# Varying an antibody Fv against an ABM domain-containing protein

Our target is an ABM domain-containing protein from Rhodobacterales: MFVVTVTFTLKPGKRSAFLPLMVENASTSLRGEPGCQQFDVCLGDDPETVFLYEVYDDSMAFSAHLESAHFQSFDTAVADMIATKVVHQYSEVIR

Our starting Fv, numbered sequentially along each chain, is: VH: DVQLQESGPSLVKPSQTLSLTCSVTGDSKTSKYRSWIRKFPGNRLEYMGYVGRSGRPYYNPSLKSRISITRDTSKNQYYLDLNSVTTEDTATYYCANGLGTYWGQGTLVTVSA VL: DIVLTQSPATLSVTPGNSVSLSCRASQSVYTSVHWYQQKSHESPRLLIKYASLRESGIPSRFSGSGSGTDFTLSINSVETEDFGMYFCQQPVTWPSTFGGGTKLEIK

Backbone model:
Amino acid sequence: MFVVTVTFTLKPGKRSAFLPLMVENASTSLRGEPGCQQFDVCLGDDPETVFLYEVYDDSMAFSAHLESAHFQSFDTAVADMIATKVVHQYSEVIR
Amino acid sequence: DVQLQESGPSLVKPSQTLSLTCSVTGDSKTSKYRSWIRKFPGNRLEYMGYVGRSGRPYYNPSLKSRISITRDTSKNQYYLDLNSVTTEDTATYYCANGLGTYWGQGTLVTVSA
Amino acid sequence: DIVLTQSPATLSVTPGNSVSLSCRASQSVYTSVHWYQQKSHESPRLLIKYASLRESGIPSRFSGSGSGTDFTLSINSVETEDFGMYFCQQPVTWPSTFGGGTKLEIK
């Protein structure tokens, strides 16, 4: 298993525009990527923060996600909405 | 700002290889994906393919046996080769950033004997 | 491949009036439709992304709506600079595909 977490801090007022695009990218990944096991879009109390919890078969499956047409479209479309993006990757998962 | 500019021959003979270059200039924080799109006479658009972050190409299945997309990252250039052209390949060829979000100026290529 | 059907092929309008352009997909593309404008001798310009999100710098008279298979680009109070070709695109199901276009012309 290969886990990826992403924390977005969005520019002020951008969550309402960002969130539908993020949810569509997550849904498209789950439907279209054989190696994408889980893709959760998580919201807390901070209106400017969106957290992702992603599970892939392995690091190559995550690379396939990053190379996909739907990710390219999403990444390009939201670039101007993001203040910061923090990505962590985990190759060992204890269950 | 990022600028994309296509270059190459404006006339190619049938059965030859059409070769175009996309030169990318400007400082950009945006997507490093580059794609080729063509517009036929009569306003039909076709997405030909793109090159991803690793340099791996992705081709429209309708062109897969004829198309090659490559890059030279040191020159910030992206290349299209289309083999065995016919008059039906006459079109305006665009390079683009992202999946067609931003477009170059376009170059008309005529395939004629 | 996903087929996008744009209608009408040509739309004649007097400046100041409002119009709607249709794009229909052969299968659901959810909200993943982009709209482009192309004027004579220019490259396409992105207007609307993901059905309804207006690109930065695009006038508020342009708006988009729809989901699933039926999408609409609306232009409120058409201006003379708006005449030209309009294309829809689905950018997410490979291969990416475009509609046949709608020509917006002066009546």
């Amino acid at each position: 298993m290969f886990v990826v977490t992403v924390t977005f801090t969005l520019k002020p007022g951008k969550r309402s525009a960002f969130l539908p695009l993020m949810v569509e990218n997550a849904s498209t990944s789950l439907r279209g990527e054989p190696g994408c096991q889980q893709f959760d879009v998580c919201l807390g109390d901070d209106p400017e923060t969106v957290f992702l919890y992603e599970v892939y078969d392995d690091s190559m499956a995550f690379s396939a996600h990053l190379e996909s047409a739907h990710f390219q479209s999403f990444d390009t479309a939201v670039a101007d909405m993001i203040a910061t993006k923090v990505v962590h990757q985990y190759s060992e998962v204890i269950r | 700002d990022v600028q994309l500019q296509e270059s190459g021959p404006s006339l190619v003979k049938p059965s030859q290889t059409l070769s175009l270059t996309c030169s990318v200039t400007g400082d950009s924080k945006t997507s490093k994906y580059r794609s080729w799109i063509r517009k036929f006479p009569g306003n039909r658009l076709e997405y030909m393919g793109y090159v991803g972050r690793s340099g791996r190409p992705y081709y429209n299945p309708s062109l897969k046996s004829r198309i090659s997309i490559t890059r030279d990252t040191s020159k910030n250039q992206y290349y299209l080769d289309l083999n065995s052209v016919t008059t039906e390949d006459t079109a305006t060829y665009y390079c683009a950033n992202g999946l067609g979000t931003y477009w170059g100026q376009g170059t008309l290529v005529t395939v004629s004997a | 491949d996903i087929v996008l059907t744009q209608s009408p092929a040509t739309l004649s309008v007097t400046p100041g009036n409002s119009v709607s352009l249709s794009c229909r997909a052969s299968q659901s593309v959810y909200t993943s439709v982009h709209w482009y404008q192309q004027k004579s001798h220019e490259s396409p310009r992105l207007l609307i992304k993901y059905a309804s999100l207006r690109e930065s710098g695009i006038p508020s008279r342009f708006s988009g709506s729809g989901s699933g298979t039926d999408f609409t680009l609306s232009i409120n109070s058409v201006e003379t600079e708006d005449f030209g070709m309009y294309f829809c695109q689905q950018p997410v199901t490979w291969p990416s595909t475009f509609g046949g276009g709608t020509k917006l012309e002066i009546k």

Every structure and every effect of a sequence change here is inferred from computation, and none is measured.

## Light-chain p.Thr31Ile/p.Pro91Ser

After light-chain p.Thr31Ile/p.Pro91Ser, the binder is predicted to hold the target more tightly than the starting design does. Light-chain Thr31 hydrogen-bonds to target Glu24, whereas isoleucine, with no hydroxyl, packs against it. Light-chain Pro91 rests on target Ser73, which serine only grazes. Elsewhere, heavy-chain Tyr47 gains a hydrogen bond to target Gln72, and heavy-chain Leu99 shifts toward target Thr76. The interface may be settling differently, though we cannot credit either change alone. We keep both, and this variant becomes the incumbent, our best so far.

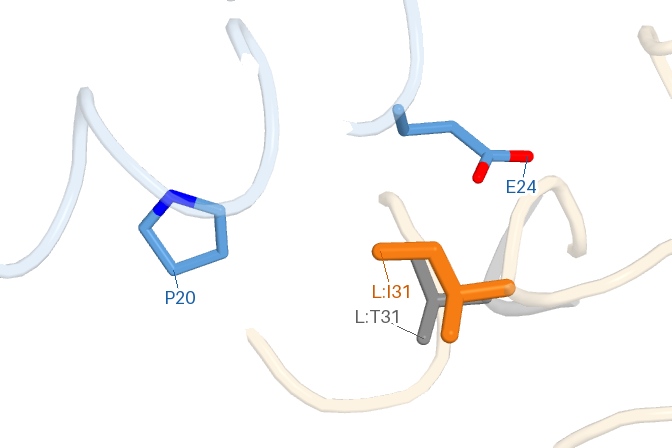
Light-chain p.Thr31Ile beside target Pro20 and Glu24, with the old side chain gray, the new one orange and target residues blue. Dashes in these pictures mark polar contacts in a single prediction; the text follows the consensus of the predictions, so the two can differ.

## Heavy-chain p.Tyr33Pro / light-chain p.Tyr30Trp

Our calculations indicate that this pair strongly disfavors complex formation relative to the incumbent. In the incumbent, heavy-chain Tyr33 lies against target Gln72 and hydrogen-bonds to the backbone of target Leu66, while light-chain Tyr30 hydrogen-bonds to target Arg31. Both hydroxyls disappear, and proline also constrains its loop. Either could matter, but the variant yields no reliable structure to check.

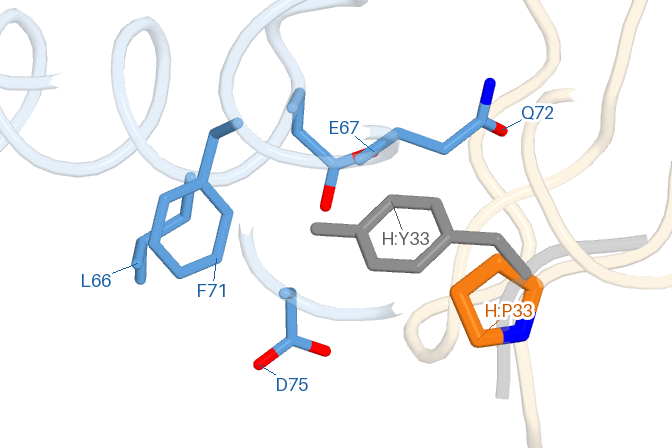
Heavy-chain p.Tyr33Pro, overlaid on the incumbent's pose, near target Leu66, Gln72 and Asp75.

## Heavy-chain p.Arg53Tyr/p.Gly98Pro / light-chain p.Tyr30Gly/p.Ile31Leu

In the presence of these four changes, predicted binding appears greatly diminished. Tyrosine cannot reproduce the salt bridge from heavy-chain Arg53 to target Asp75, and proline may stiffen CDR-H3 beside target Gln72 and Thr76. The light-chain residues lying against target Arg31 and Glu24 change too. With the binder's placement uncertain, we cannot divide the blame.

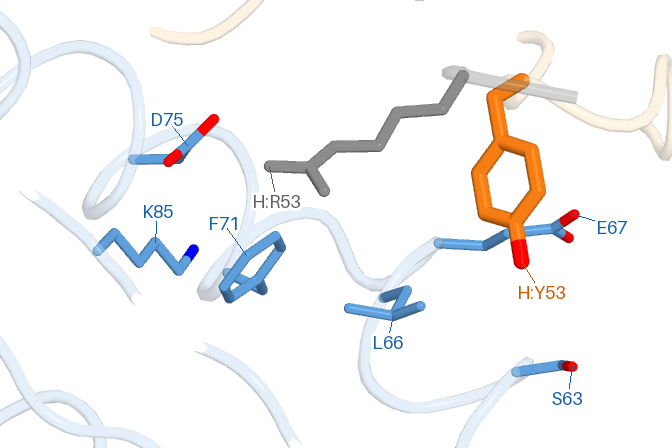
Heavy-chain p.Arg53Tyr with target Phe71, Asp75 and Lys85.

## Heavy-chain p.Thr30Asn / light-chain p.Lys49Ile

This variant is expected to leave the binder far less able to bind the target. Heavy-chain Thr30 only brushes target Ala79, but light-chain Lys49, a framework residue, lies against target Ala77 and hydrogen-bonds to its backbone. An isoleucine side chain cannot donate that bond. That is a plausible cost, although no dependable complex emerges to confirm it.

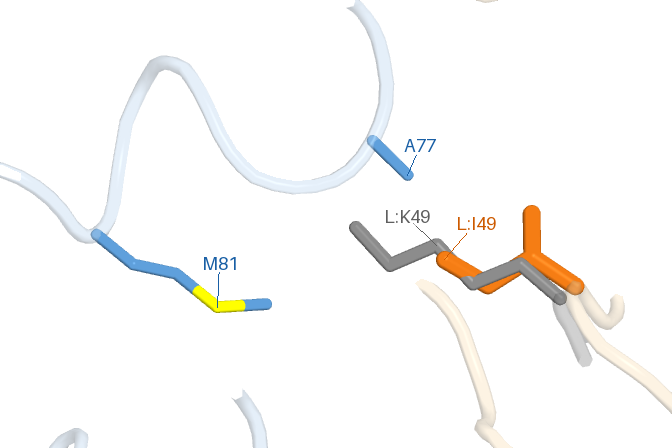
Light-chain p.Lys49Ile with target Ala77 and Met81.

## Heavy-chain p.Leu99Arg / light-chain p.Lys49Gln

After these two changes, the modelled binder holds on far more loosely than the incumbent does. Heavy-chain Leu99 sits against Ser73, Thr76 and Ala77 on a target helix, where arginine's charge may be hard to bury. Glutamine at light-chain 49 can still donate a hydrogen bond, but has less reach than lysine. Where the new side chains settle is unresolved.

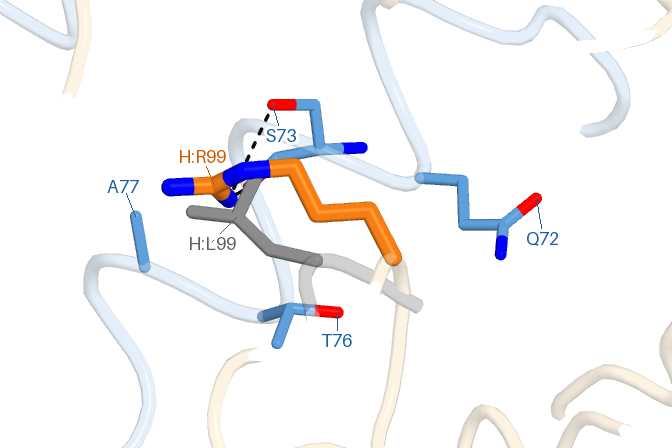
Heavy-chain p.Leu99Arg with target Gln72, Ser73, Thr76 and Ala77.

## Heavy-chain p.Tyr33His/p.Arg56His

Our calculations indicate that heavy-chain p.Tyr33His/p.Arg56His weighs heavily against complex formation. Histidine keeps a ring at heavy-chain 33, but may be too short to reach the backbone of target Leu66 as tyrosine does. Heavy-chain Arg56 only skims target Glu67, though histidine would largely remove a positive charge near that acid. Without a trustworthy structure, both ideas remain inferences.

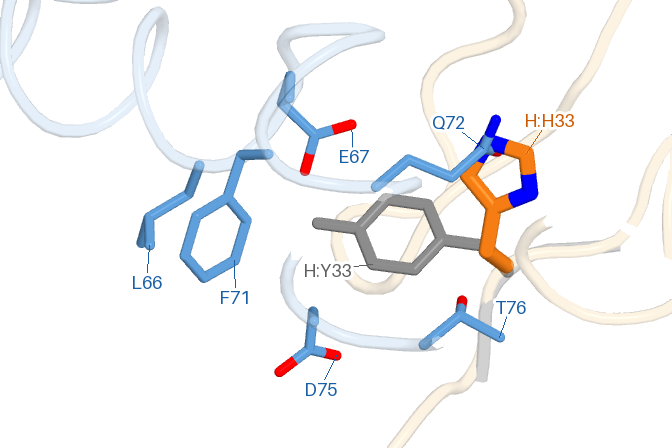
Heavy-chain p.Tyr33His, superposed on the incumbent's pose, near target Leu66, Gln72 and Asp75.

## Heavy-chain p.Tyr50Arg / light-chain p.Val29Ile

With this pair present, computed binding appears sharply diminished. Heavy-chain Tyr50 packs against target Ala69 and Gln72 and hydrogen-bonds to the target backbone at Glu67 and Ala69. Light-chain Val29 hardly meets the target. We might therefore suspect the exchange of a rigid ring for flexible arginine, but the changes come together and give no clear binding arrangement.

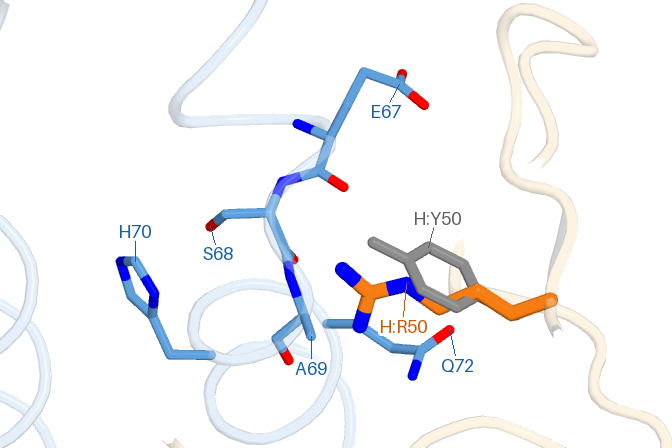
Heavy-chain p.Tyr50Arg, placed on the incumbent's pose, near target Glu67, Ala69 and Gln72.

## Heavy-chain p.Gly98Ile / light-chain p.Tyr30Gly

This variant is predicted to be much less able to bind. Here the binder docks differently. Heavy-chain Gly98 lies at the edge of target Gln72 and Thr76, whereas its replacement meets target Pro20 and Val23. Light-chain 30 loses its hold on target Arg31 and finds no lasting partner. Perhaps the original arrangement has no room for a branched side chain at heavy-chain 98.

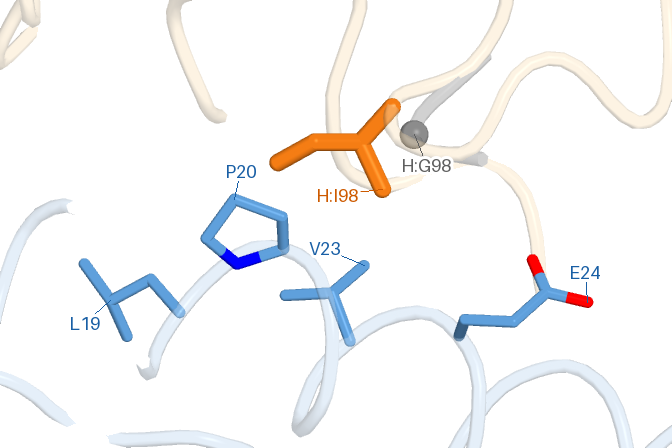
Heavy-chain p.Gly98Ile, with the incumbent overlaid on the new pose, near target Pro20 and Val23.

## Heavy-chain p.Leu99Arg / light-chain p.Tyr30Gln/p.Ser32Gly/p.Val92Ile

After these four changes, we expect a far looser grip than the incumbent's. Arginine again replaces the heavy-chain leucine that lies on the target helix. The light chain gives up the Tyr30 ring against target Arg31 and the Ser32 hydroxyl that bonds to target Glu24, while its Val92 has little contact to lose. The predicted complex is too uncertain to separate these effects.

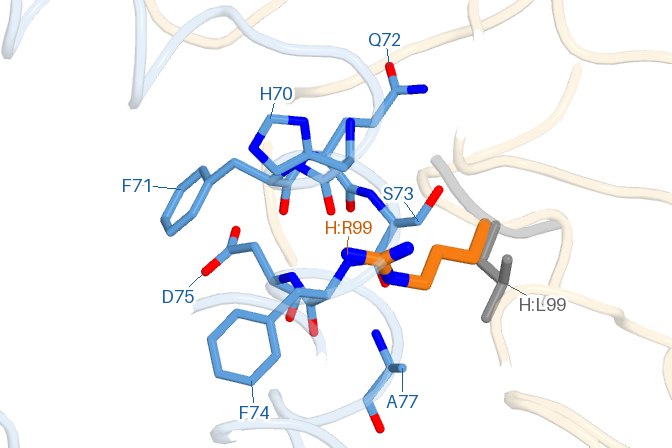
Heavy-chain p.Leu99Arg, overlaid on the incumbent's pose, near target Gln72, Ser73 and Ala77.

## Heavy-chain p.Arg53Pro / light-chain p.Tyr50Trp

Our calculations indicate that these changes strongly disfavor the complex. Light-chain Tyr50 nestles among target Leu21, Glu24 and Ala77 and hydrogen-bonds to the backbone of target Phe74. Tryptophan is bulkier and lacks the hydroxyl, so it may fit poorly. Proline at heavy-chain 53 removes the charge facing target Asp75 and could distort CDR-H2. We get no convincing placement to inspect.

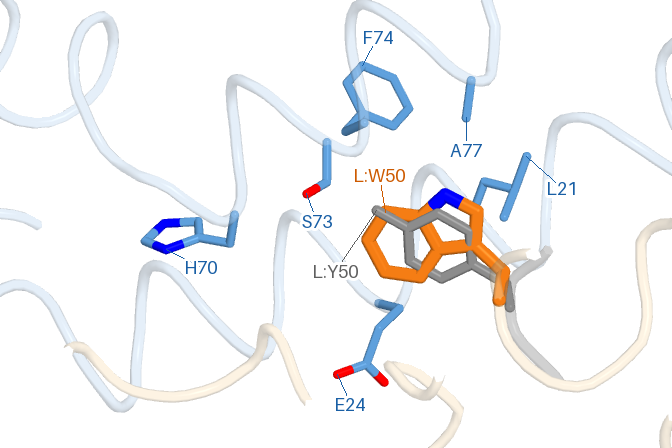
Light-chain p.Tyr50Trp with target Leu21, Glu24, Phe74 and Ala77.

## Heavy-chain p.Lys29Glu/p.Ser31Thr/p.Gly98Ser / light-chain p.Ser91Lys

In the presence of this set, modelled binding appears much reduced. Heavy-chain Lys29 has no stable target partner, while heavy-chain Ser31 hydrogen-bonds to target Asp75 and rests on Thr76. Heavy-chain Gly98 and light-chain Ser91 both skim that helix. Enlarging three small residues so close to it may cause crowding, though the variant's geometry remains unsettled.

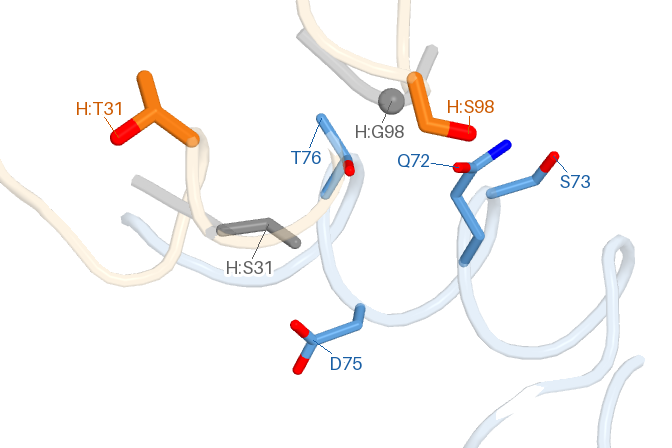
Heavy-chain p.Ser31Thr/p.Gly98Ser, superposed on the incumbent's pose, near target Gln72, Asp75 and Thr76.

## Light-chain p.Leu53Phe/p.Ser91Tyr

The light-chain p.Leu53Phe/p.Ser91Tyr variant is expected to be far less capable of binding. Light-chain Leu53 makes a nonpolar contact with target Ala17 and Leu21, and light-chain Ser91 sits just within reach of target His70 and Ser73. An aromatic ring may be too large at either site, but the binder cannot be placed well enough to tell.

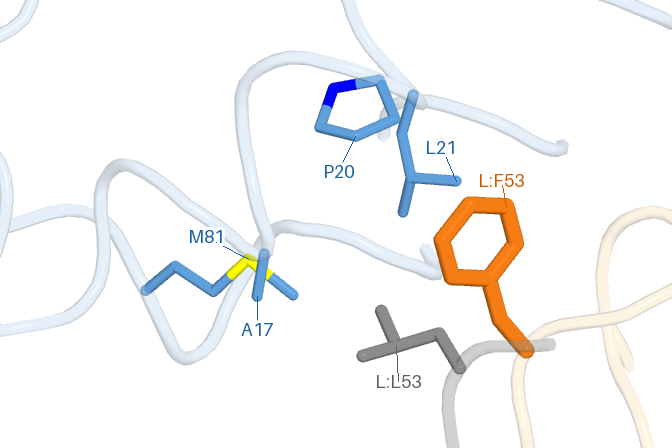
Light-chain p.Leu53Phe with target Ala17, Pro20, Leu21 and Met81.

## Heavy-chain p.Ser31Asn/p.Arg53Tyr / light-chain p.Tyr30Gly/p.Ser32Asn

After these changes, the binder is predicted to hold on much more loosely than the incumbent. Each replaced residue has a polar partner: target Asp75 for heavy-chain Ser31 and Arg53, target Arg31 for light-chain Tyr30, and target Glu24 for light-chain Ser32. Asparagine can hydrogen-bond, but perhaps not with serine's geometry. No credible structure shows which contacts survive.

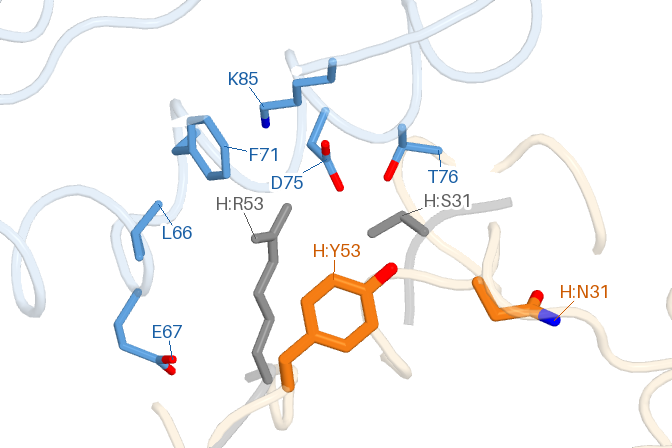
Heavy-chain p.Ser31Asn/p.Arg53Tyr, placed on the incumbent's pose, near target Asp75, Thr76 and Lys85.

## Heavy-chain p.Arg53Lys / light-chain p.Tyr30Gly

Our calculations indicate that this pair favors complex formation, and both changes enter the incumbent. Heavy-chain Arg53 bridges to target Asp75 but also sits near the like charge of target Lys85. Lysine keeps no persistent contact with either. Light-chain Gly30 lets go of target Arg31, while light-chain Ile31 gains a backbone hydrogen bond to target Glu24 and light-chain Ser91 gains a hydrogen bond to target Ser73.

Less repulsion or a better-seated loop may outweigh the lost contacts. Notice that light-chain p.Tyr30Gly also appears in three rejected variants, so a poor combination need not condemn each member.

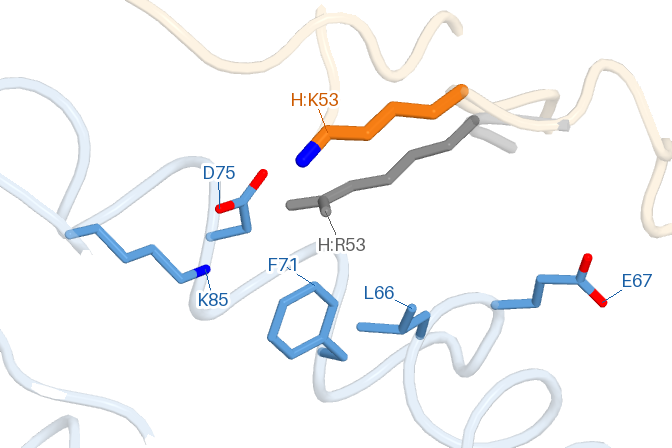
Heavy-chain p.Arg53Lys with target Phe71, Asp75 and Lys85.

## Heavy-chain p.Pro57Thr/p.Thr101Leu / light-chain p.Thr93Glu/p.Ser96Leu

With these four changes present, predicted binding appears enhanced, and we carry them all forward. Heavy-chain Thr101 scarcely reaches target Thr76, whereas the longer, nonpolar leucine packs against it. Light-chain Glu93 and Leu96 come into light contact with target Ala69, and heavy-chain 57 still has no regular partner.

Around target Asp75, heavy-chain Lys32 gains a salt bridge, and heavy-chain Tyr33 moves its hydrogen bond there from the target Leu66 backbone. Heavy-chain Tyr50 gains a hydrogen bond to target Gln72, while heavy-chain Ser31 releases target Thr76. Both the packing and this rearrangement may contribute, with no single change isolated.

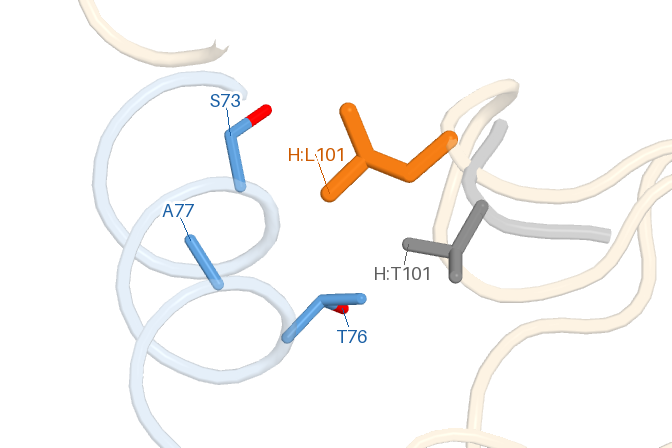
Heavy-chain p.Thr101Leu with target Ser73, Thr76 and Ala77.

## Heavy-chain p.Arg56Lys / light-chain p.Trp94Lys

This variant is predicted to be far less able to bind than the new incumbent. Lysine at heavy-chain 56 keeps the salt bridge to target Glu67 but loses arginine's packing there. Lysine at light-chain 94 keeps the bond to that residue's backbone and the contact with target Ala69, but leaves target Ser68. Heavy-chain Tyr33 also loses its bond to target Asp75. Broad, flat groups may supply a fit that slender lysine cannot.

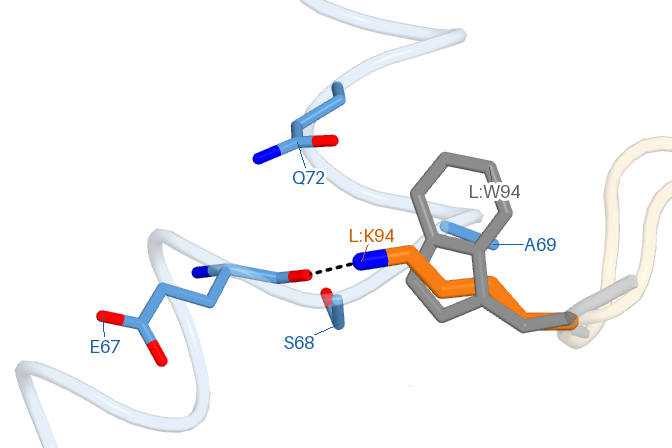
Light-chain p.Trp94Lys with target Glu67, Ser68, Ala69 and Gln72.

## Light-chain p.Ser32Gly/p.Ser91Gly/p.Glu93Ser/p.Leu96Ile

After these light-chain changes, the computed hold is far looser than the incumbent's. Light-chain 32 loses its hydrogen bond to target Glu24, and light-chain 91 loses its backbone-to-backbone bond with target His70. Glycine could in principle make the latter, so added flexibility may be responsible. Light-chain 93 and 96 still just brush target Ala69, and heavy-chain Tyr33 again loses its bond to target Asp75.

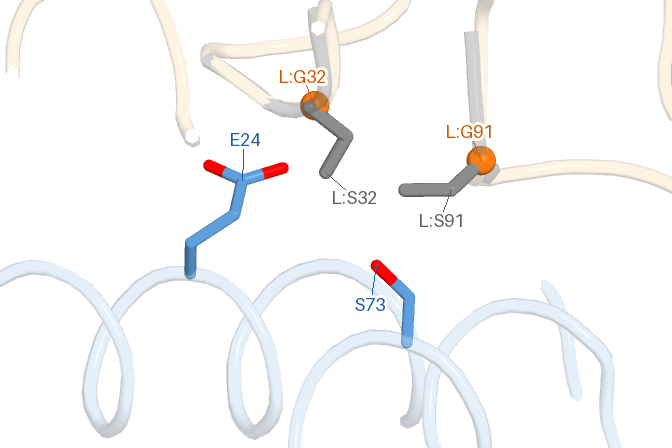
Light-chain p.Ser32Gly/p.Ser91Gly with target Glu24 and Ser73.

## What this target wants from a binder

The best design overall carries heavy-chain p.Arg53Lys/p.Pro57Thr/p.Thr101Leu and light-chain p.Tyr30Gly/p.Thr31Ile/p.Pro91Ser/p.Thr93Glu/p.Ser96Leu. It is predicted to bind far better than the start, with a confidently modelled interface.

Its sequence is: VH: DVQLQESGPSLVKPSQTLSLTCSVTGDSKTSKYRSWIRKFPGNRLEYMGYVGKSGRTYYNPSLKSRISITRDTSKNQYYLDLNSVTTEDTATYYCANGLGLYWGQGTLVTVSA VL: DIVLTQSPATLSVTPGNSVSLSCRASQSVGISVHWYQQKSHESPRLLIKYASLRESGIPSRFSGSGSGTDFTLSINSVETEDFGMYFCQQSVEWPLTFGGGTKLEIK

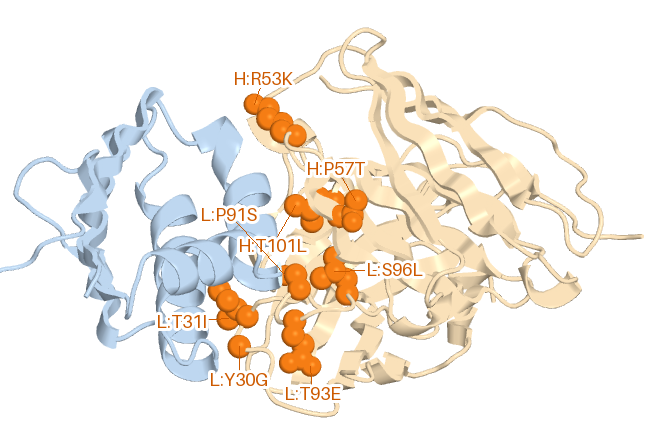
The whole final complex, with the target pale blue, the binder pale orange and side chains that differ from the start as orange spheres.

On the heavy chain, the predictions favor tyrosines at 33 and 50, whose rings lie against target Gln72 while they hydrogen-bond to target Asp75 and Gln72, respectively. They favor positive Lys32 and Arg56 opposite target Asp75 and Glu67, and leucines at 99 and 101 along target Gln72, Ser73 and Thr76.

On the light chain, they favor Ile31 and a small hydroxyl-bearing Ser32 at target Glu24, with aromatic Tyr50 and aliphatic Leu53 covering target Leu21. The target's backbone matters too: light-chain Lys49, Tyr50, Ser91 and Trp94 hydrogen-bond to it at Ala77, Phe74, His70 and Glu67, respectively.

Every variant combines changes, so the cautions are tentative. The predictions favor keeping those tyrosines and avoiding bulk at heavy-chain 98 or light-chain 91, charge at heavy-chain 99, glycine at light-chain 32 and 91, and lysine in place of heavy-chain Arg56 and light-chain Trp94.